# Reshaping a minibinder against a MobA-like protein

The target is a MobA-like NTP transferase domain-containing protein from Neisseriaceae.

Target sequence: MNTPLLILCGGQSSRMGSPKPLLMFRGQTLIARQVHNALPCRPVWLAADHFRYPDTDGAAYLPDCLPGKQGALSAILPALLEAKRQGCAGLYVVSCDTLLLPEQLIALLDTAAEHPEFAQGITLLQDGGQLLPLLAHWSVSIAGSLHAAVESGNRRVQQFVRQQVHQTVPLPPEWAALCNFNTPEEFERAVQAASDHAEKQPAL

Starting minibinder: MSEEIEKFLELLEEVEKNPEKYEKLEEELKEAFKKAAVEVFKKEGFDEEDIKIAIWIYTNSGERGFYYMRDLAKKYR

Co-folded model of the target and the binder:
């Protein structure tokens, strides 16, 4: 089985006014775009709490295993354990708040796959020094550390990552505008930036 | 068929049919879950350290953990 992709669909922002996975871009919801892009290449797993989204056929919704615990670490732990059980060395993790496609992000992460940190820890994108741990490859070797963090109630993803073996890959500066939107205005700017890039980079 | 798997499935069915009994049966159901989970997760390919993590996850999942385990356990009934 190819290395699975976990899409984090939770963490809906009240500032956005609607669920980020359902935002529309080029005639598709963001979640449908991501699922469609990745399914030909790998298993796709969705961490969506209790929500279900249209046009996600072929992706597997993971159970909401830890309902009393919130944050990305509690969503990643069960998926990482399942990846390990299936014999995978790791798990790709992508948040739904990007207009970039998962296979673009994975290809960028894979440029660092020869380094020991890829197999021993977390390989993540960074933007101007800011860590992006939800655009990352998480090795199954950290499952024990992740369990301890989640059990202790730790929700600080950046702190957890800095405590692990890790490495970073720079996010191209022209891609930064396409990510991390939390308001309708930020989403509109990302859409405009993607339209400008489409005339220069057909991958978008 | 494992006695532990059958006991877990029987207790879960009893609680599903009689939800008011959950408070009384909760501890017995959790113990049956843990015993069945060791066998089921081993058959599913978890190594020993991972079985402990999986039990922790699904013991802390409330009723969703029981339903996840039920679905896996039926493969070995």

All structures and binding changes here are computed predictions, not lab measurements.

## Round 1: F46D

Does F46D make this binder stickier to the target? No, it is predicted to be less sticky, so the starting design stays our reference. The binder's loop residue Phe46 rests against target Leu81 and Arg85. Aspartate gives up Leu81 and forms a salt bridge with Arg85, while binder Glu44 loses its own, apparently a poor trade.

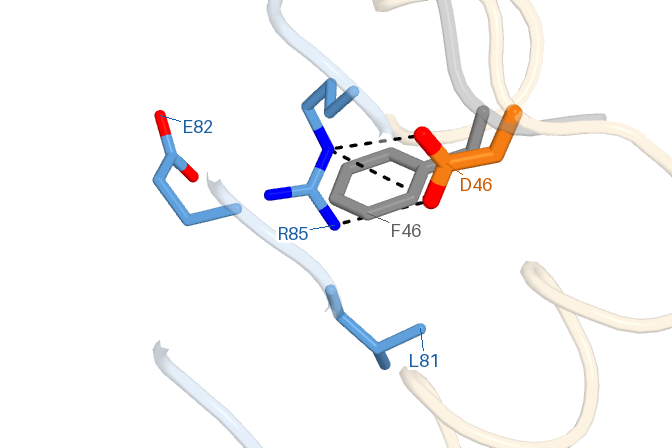
F46D, with the old side chain gray, the new one orange, and target Leu81, Glu82 and Arg85 blue. Here and below, any dashes link polar atoms that lie close in one sampled model; a bond that most other predictions lack is treated as absent in the text.

## Round 2: E44I

True or false: E44I would cost the binder some of its binding. True, predicted binding drops. Glu44, on the binder's second helix, holds target Arg85 through a salt bridge and a backbone hydrogen bond. Isoleucine merely leans against it, suggesting that nonpolar contact cannot replace those polar links.

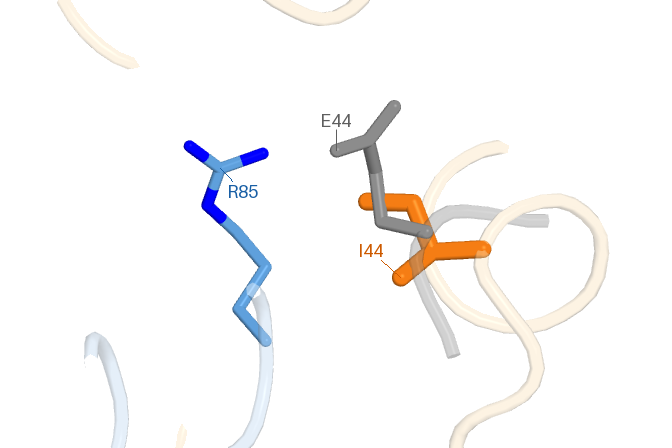
E44I beside target Arg85, with the old binder laid onto the new pose.

## Round 3: V38K + E44L

If we make V38K + E44L, do we lose affinity? Yes, computed affinity falls. Binder Leu44 keeps the backbone hydrogen bond to target Arg85 but cannot form the salt bridge. Binder position 38 has no lasting target contact before or after, so the missing charge pair is the likelier cause, though neither replacement is tested alone.

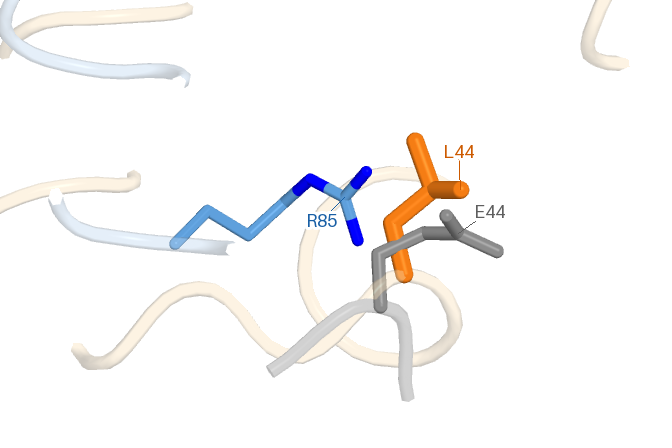
E44L beside target Arg85.

## Round 4: I53L

After I53L, how well does this binder bind? Probably less well, the prediction says. At this spot on the binder's third helix, both isomers touch target Leu81 and His147. Their different branching may shift the fit nearby, since binder Asp47 loses its salt bridge to target Lys84.

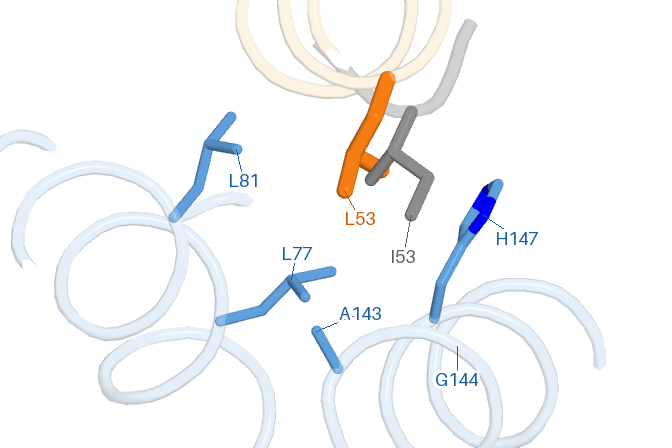
I53L among target Leu77, Leu81, Ala143, Gly144 and His147.

## Round 5: W56F

Does the W56F variant hold on to the target more tightly? Seemingly not; its modelled grip stays similar, and we keep the reference. Binder Trp56, also on helix 3, lies against target Leu66, His147, Val150 and Glu151. Phenylalanine swaps Leu66 for Leu77 and retains the rest, so a smaller aromatic ring appears sufficient.

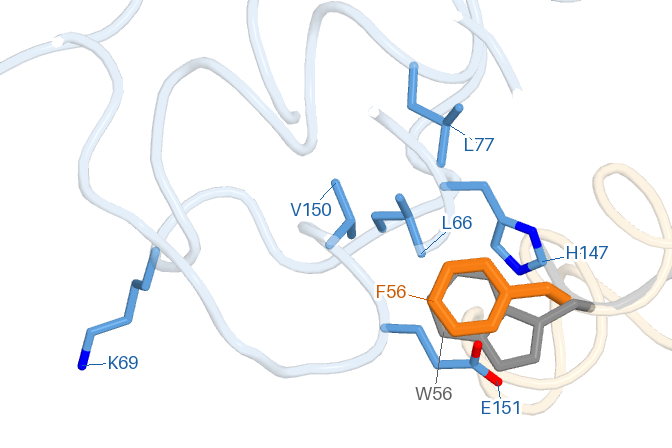
W56F among target Leu66, Leu77, His147, Val150 and Glu151.

## Round 6: Y58K

Does binding survive Y58K intact? Yes, predicted binding is about level, and the reference stands. On binder helix 3, lysine trades tyrosine's contact with target Cys65 for a salt bridge to target Asp64. Bridges to target Lys84 and Arg85 disappear elsewhere, perhaps cancelling the benefit.

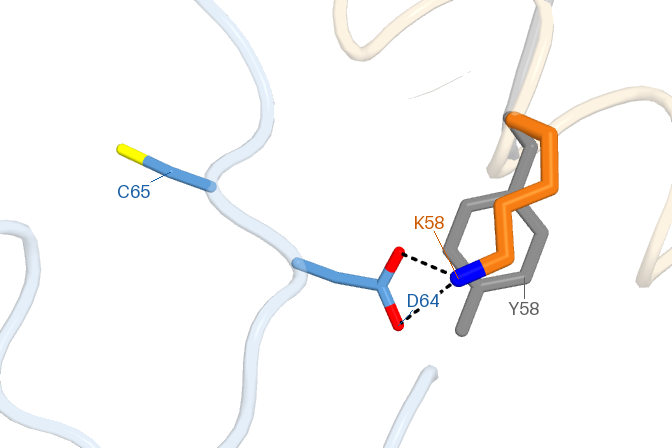
Y58K beside target Asp64 and Cys65.

## Round 7: I57M

Does I57M make the binder stickier? No, it is predicted to be far less sticky. Binder Ile57 nestles against target Leu66, Leu77 and Pro78, whereas methionine touches Leu81 in place of Leu66. Both are hydrophobic, so this patch may prefer a compact, branched shape to a long, flexible one.

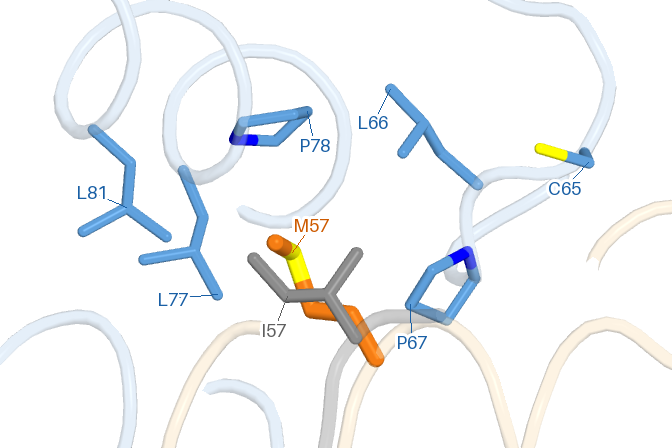
I57M among target Leu66, Leu77, Pro78 and Leu81.

## Round 8: F46L

True or false: F46L would cost the binder some binding. False; it gains predicted binding and becomes the reference. Binder Leu46 stays against target Arg85 but leaves Leu81, which binder Ile57 picks up, and binder Tyr68 gains a hydrogen bond to target Glu82. Unlike aspartate here, leucine preserves binder Glu44's salt bridge, which may help explain their opposite outcomes.

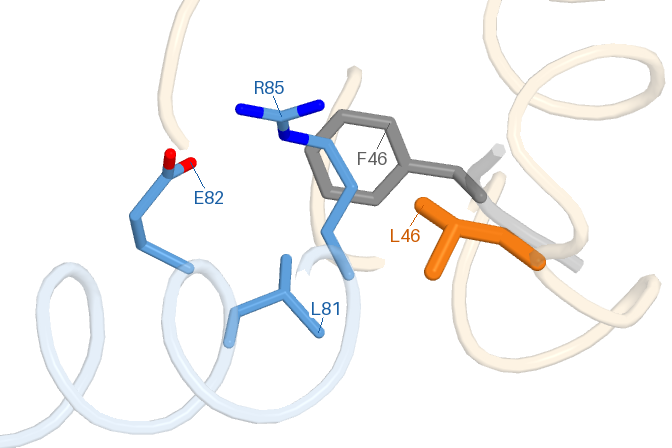
F46L beside target Leu81, Glu82 and Arg85.

## Round 9: D50S + S61A

If we make D50S + S61A, do we lose affinity? No, we gain predicted affinity, and both helix 3 replacements join the reference. Binder Ser50 hydrogen-bonds to target Lys84, whose salt bridge passes from the old Asp50 to binder Asp47. Binder Ala61 sheds serine's side-chain hydrogen bond to target Cys65 but keeps the one between their backbones. Either replacement, or both, could be responsible.

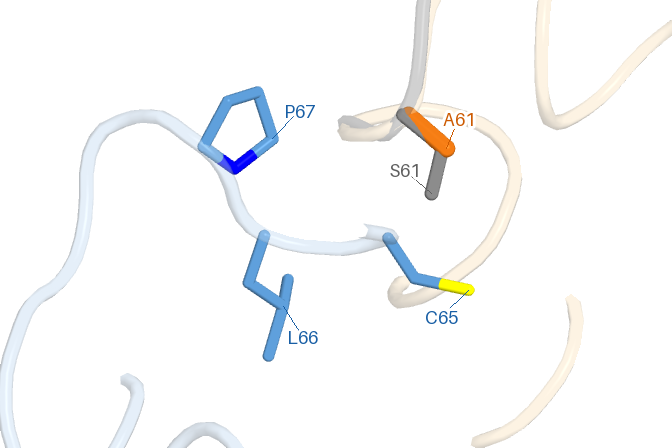
S61A beside target Cys65, Leu66 and Pro67.

## Round 10: A73F

After A73F, how well does the binder bind? Far better, by the prediction, making this the new reference. Neither residue at binder position 73, on helix 4, steadily touches the target, so direct contacts do not explain the gain. The effect may be indirect: binder Trp56 leaves target Leu66 and Lys69 for Cys65 and Leu77, and hydrogen-bonds to target Glu151.

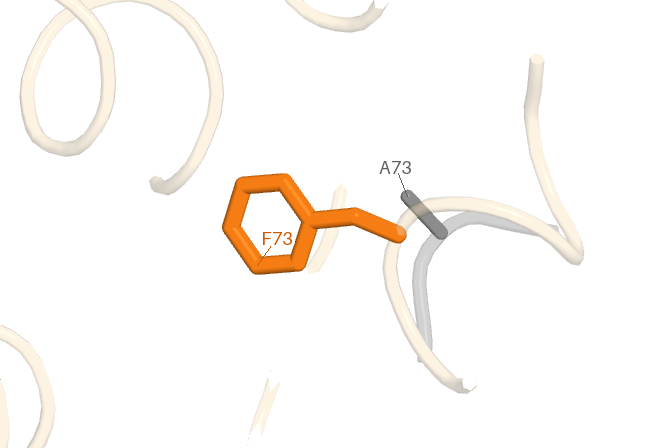
A73F, with no target residue close enough to draw.

## Round 11: A54Y

Does the A54Y variant hold on more tightly? Seemingly not; its computed grip loosens. Binder Ala54 only grazes target Leu81, while tyrosine presses against Leu81 and Arg85 and hydrogen-bonds to Leu81 and Glu82. Yet binder Trp56 loses its newly gained contacts, so the added bulk may disturb the seating of helix 3.

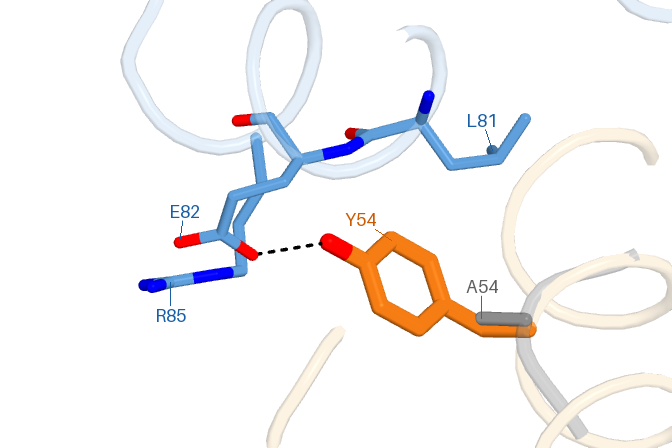
A54Y beside target Leu81, Glu82 and Arg85.

## Round 12: G65I

Does binding survive G65I intact? No, it is predicted to weaken sharply. Gly65, on binder helix 4, just brushes target Pro63. Isoleucine makes fuller contact, but binder Trp56 again loses target Cys65, Leu77 and its hydrogen bond to Glu151. Glycine's lack of a side chain may let the proteins settle together.

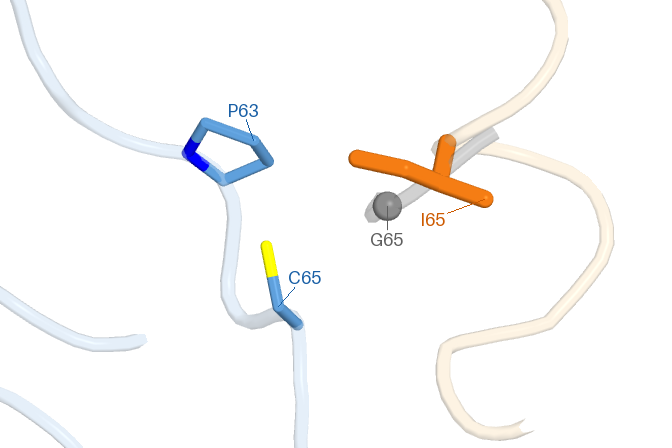
G65I beside target Pro63 and Cys65.

## Round 13: W56Q

Does W56Q make the binder stickier? No, it is expected to be far less sticky. Glutamine hydrogen-bonds to target His147 and Glu151 but forfeits the ring's broad contact, including target Cys65, Leu77 and Val150. Given the earlier tolerance for phenylalanine, covering this surface seems to matter more than adding polar bonds.

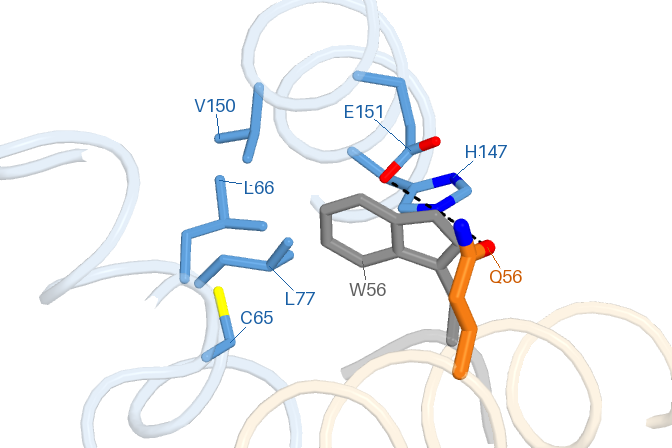
W56Q among target Cys65, Leu77, His147, Val150 and Glu151.

## Round 14: S50Q + A61W

True or false: S50Q + A61W would cost some binding. True, and the predicted loss is large. Binder Gln50 touches target Leu81 and Lys84 but lacks serine's hydrogen bond, and binder Asp47's salt bridge goes too. Where alanine only skims the surface, binder Trp61 meets target Pro63, Asp64 and Leu66. Crowding at either site is plausible.

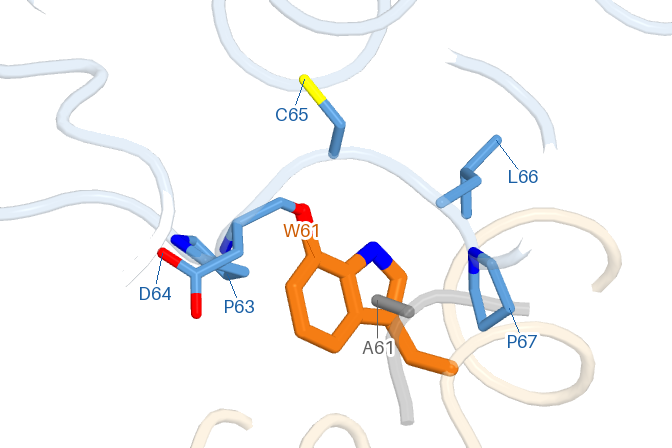
A61W beside the target loop from Pro63 to Pro67.

## Round 15: I57K

If we make I57K, do we lose affinity? Yes, computed affinity falls steeply. In the reference, binder Ile57 sits against target Cys65, Leu77, Pro78 and Leu81. The variant's placement is too uncertain to read contacts from, but burying a charge in this greasy patch would probably be costly.

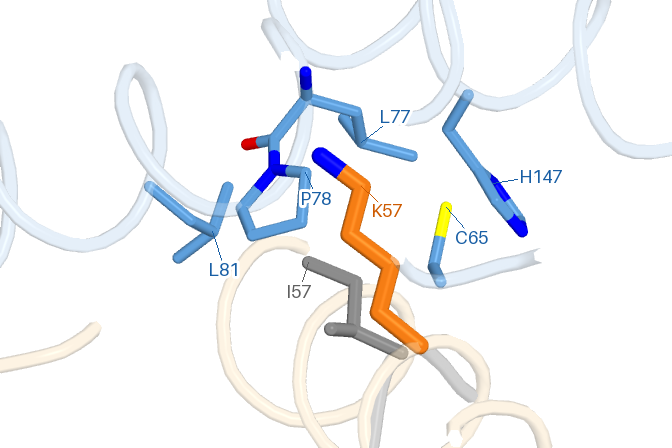
I57K laid onto the earlier design's pose, near target Cys65, Leu77, Pro78, Leu81 and His147.

## Round 16: Y58V + N60Y

After Y58V + N60Y, how well does the binder bind? Far less well, the prediction says. Binder Val58 loses tyrosine's contact with target Pro63, while binder Tyr60 reaches target Leu66 from a previously marginal position. Binder Trp56 and Ile57 also lose touch with target Cys65 and Leu81, respectively. The two replacements' effects cannot be separated.

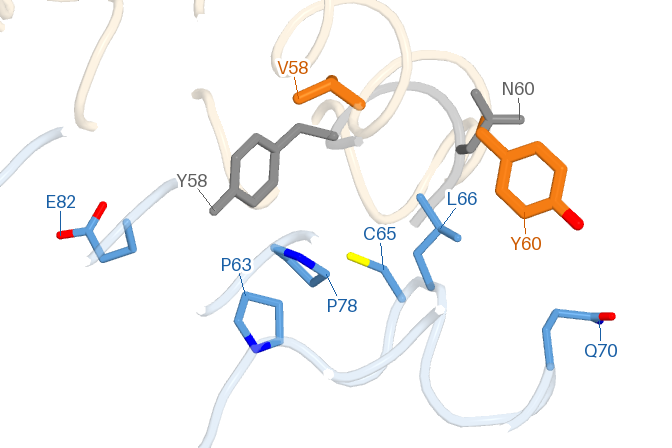
Y58V + N60Y near target Pro63, Cys65, Leu66 and Pro78.

## Round 17: A61N

Does the A61N variant hold on more tightly? Seemingly not; its modelled grip slackens. Asparagine adds contact with target Leu66, but binder Trp56, Tyr58 and Arg64 part from target Leu77, Pro63 and His50, respectively. A small side chain seems to fit best beside this target loop.

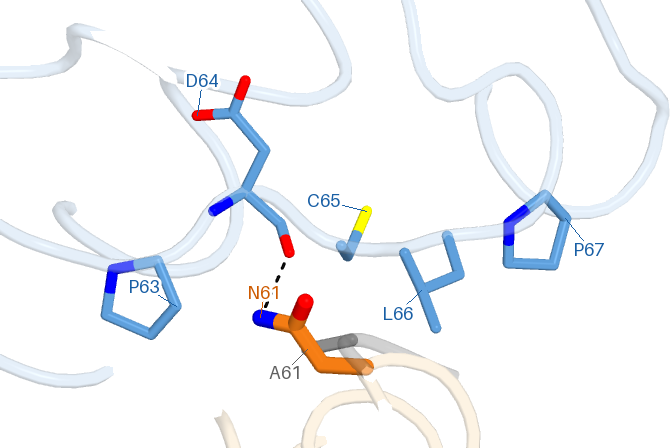
A61N beside the target loop from Pro63 to Pro67.

## Round 18: E44D

Does binding survive E44D intact? No, predicted binding weakens. The shorter aspartate still touches target Arg85 and keeps the salt bridge, while binder Tyr68 loses its hydrogen bond to target Glu82. Charge alone is apparently not enough; glutamate's reach may matter too.

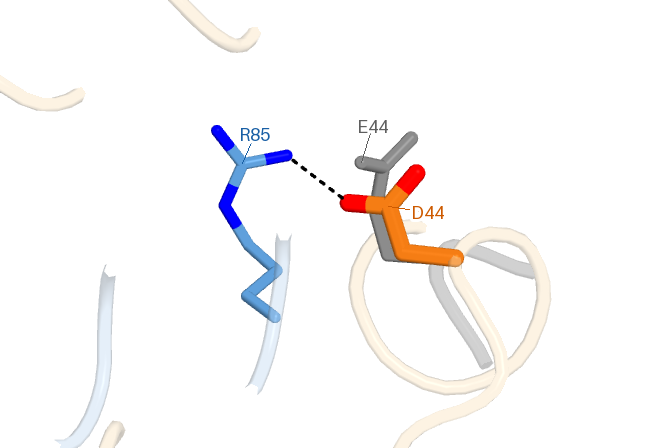
E44D beside target Arg85.

## What this target wants

The best design carries F46L + D50S + S61A + A73F and is predicted to bind far better than the start, with a confidently modelled interface.

Final sequence: MSEEIEKFLELLEEVEKNPEKYEKLEEELKEAFKKAAVEVFKKEGLDEESIKIAIWIYTNAGERGFYYMRDLFKKYR

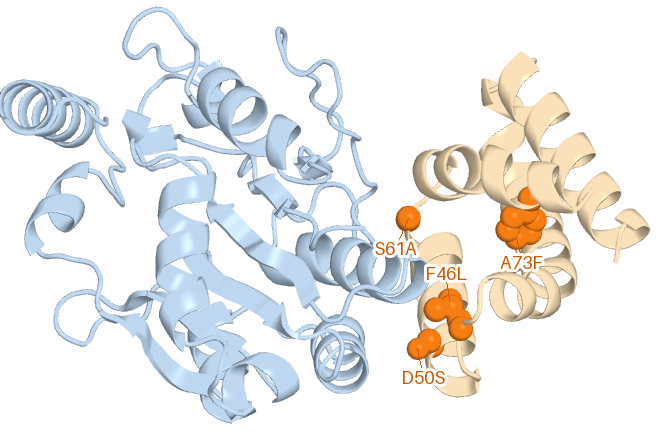
The final complex, with the target pale blue, the binder pale orange and the changed side chains as orange spheres.

The predictions favor a hydrophobic center on binder helix 3: isoleucines at 53 and 57 facing the patch around target Leu77 and Leu81, and an aromatic ring at 56 against target His147, Val150 and Glu151.

Around that center, they favor binder Glu44 and Leu46 beside target Arg85, binder Asp47 and Ser50 pairing with target Lys84, and binder Tyr68 bonding to target Glu82. Ser50 and Ala61 show their advantage only as a pair, while binder Phe73 helps greatly without steady target contact.

The predictions discourage polar replacements at binder positions 56 and 57, added bulk at 54, 61 and 65, and shortening or neutralizing Glu44. Even conservative swaps at 53 and 57 fare worse, and new contacts often come at the expense of existing ones.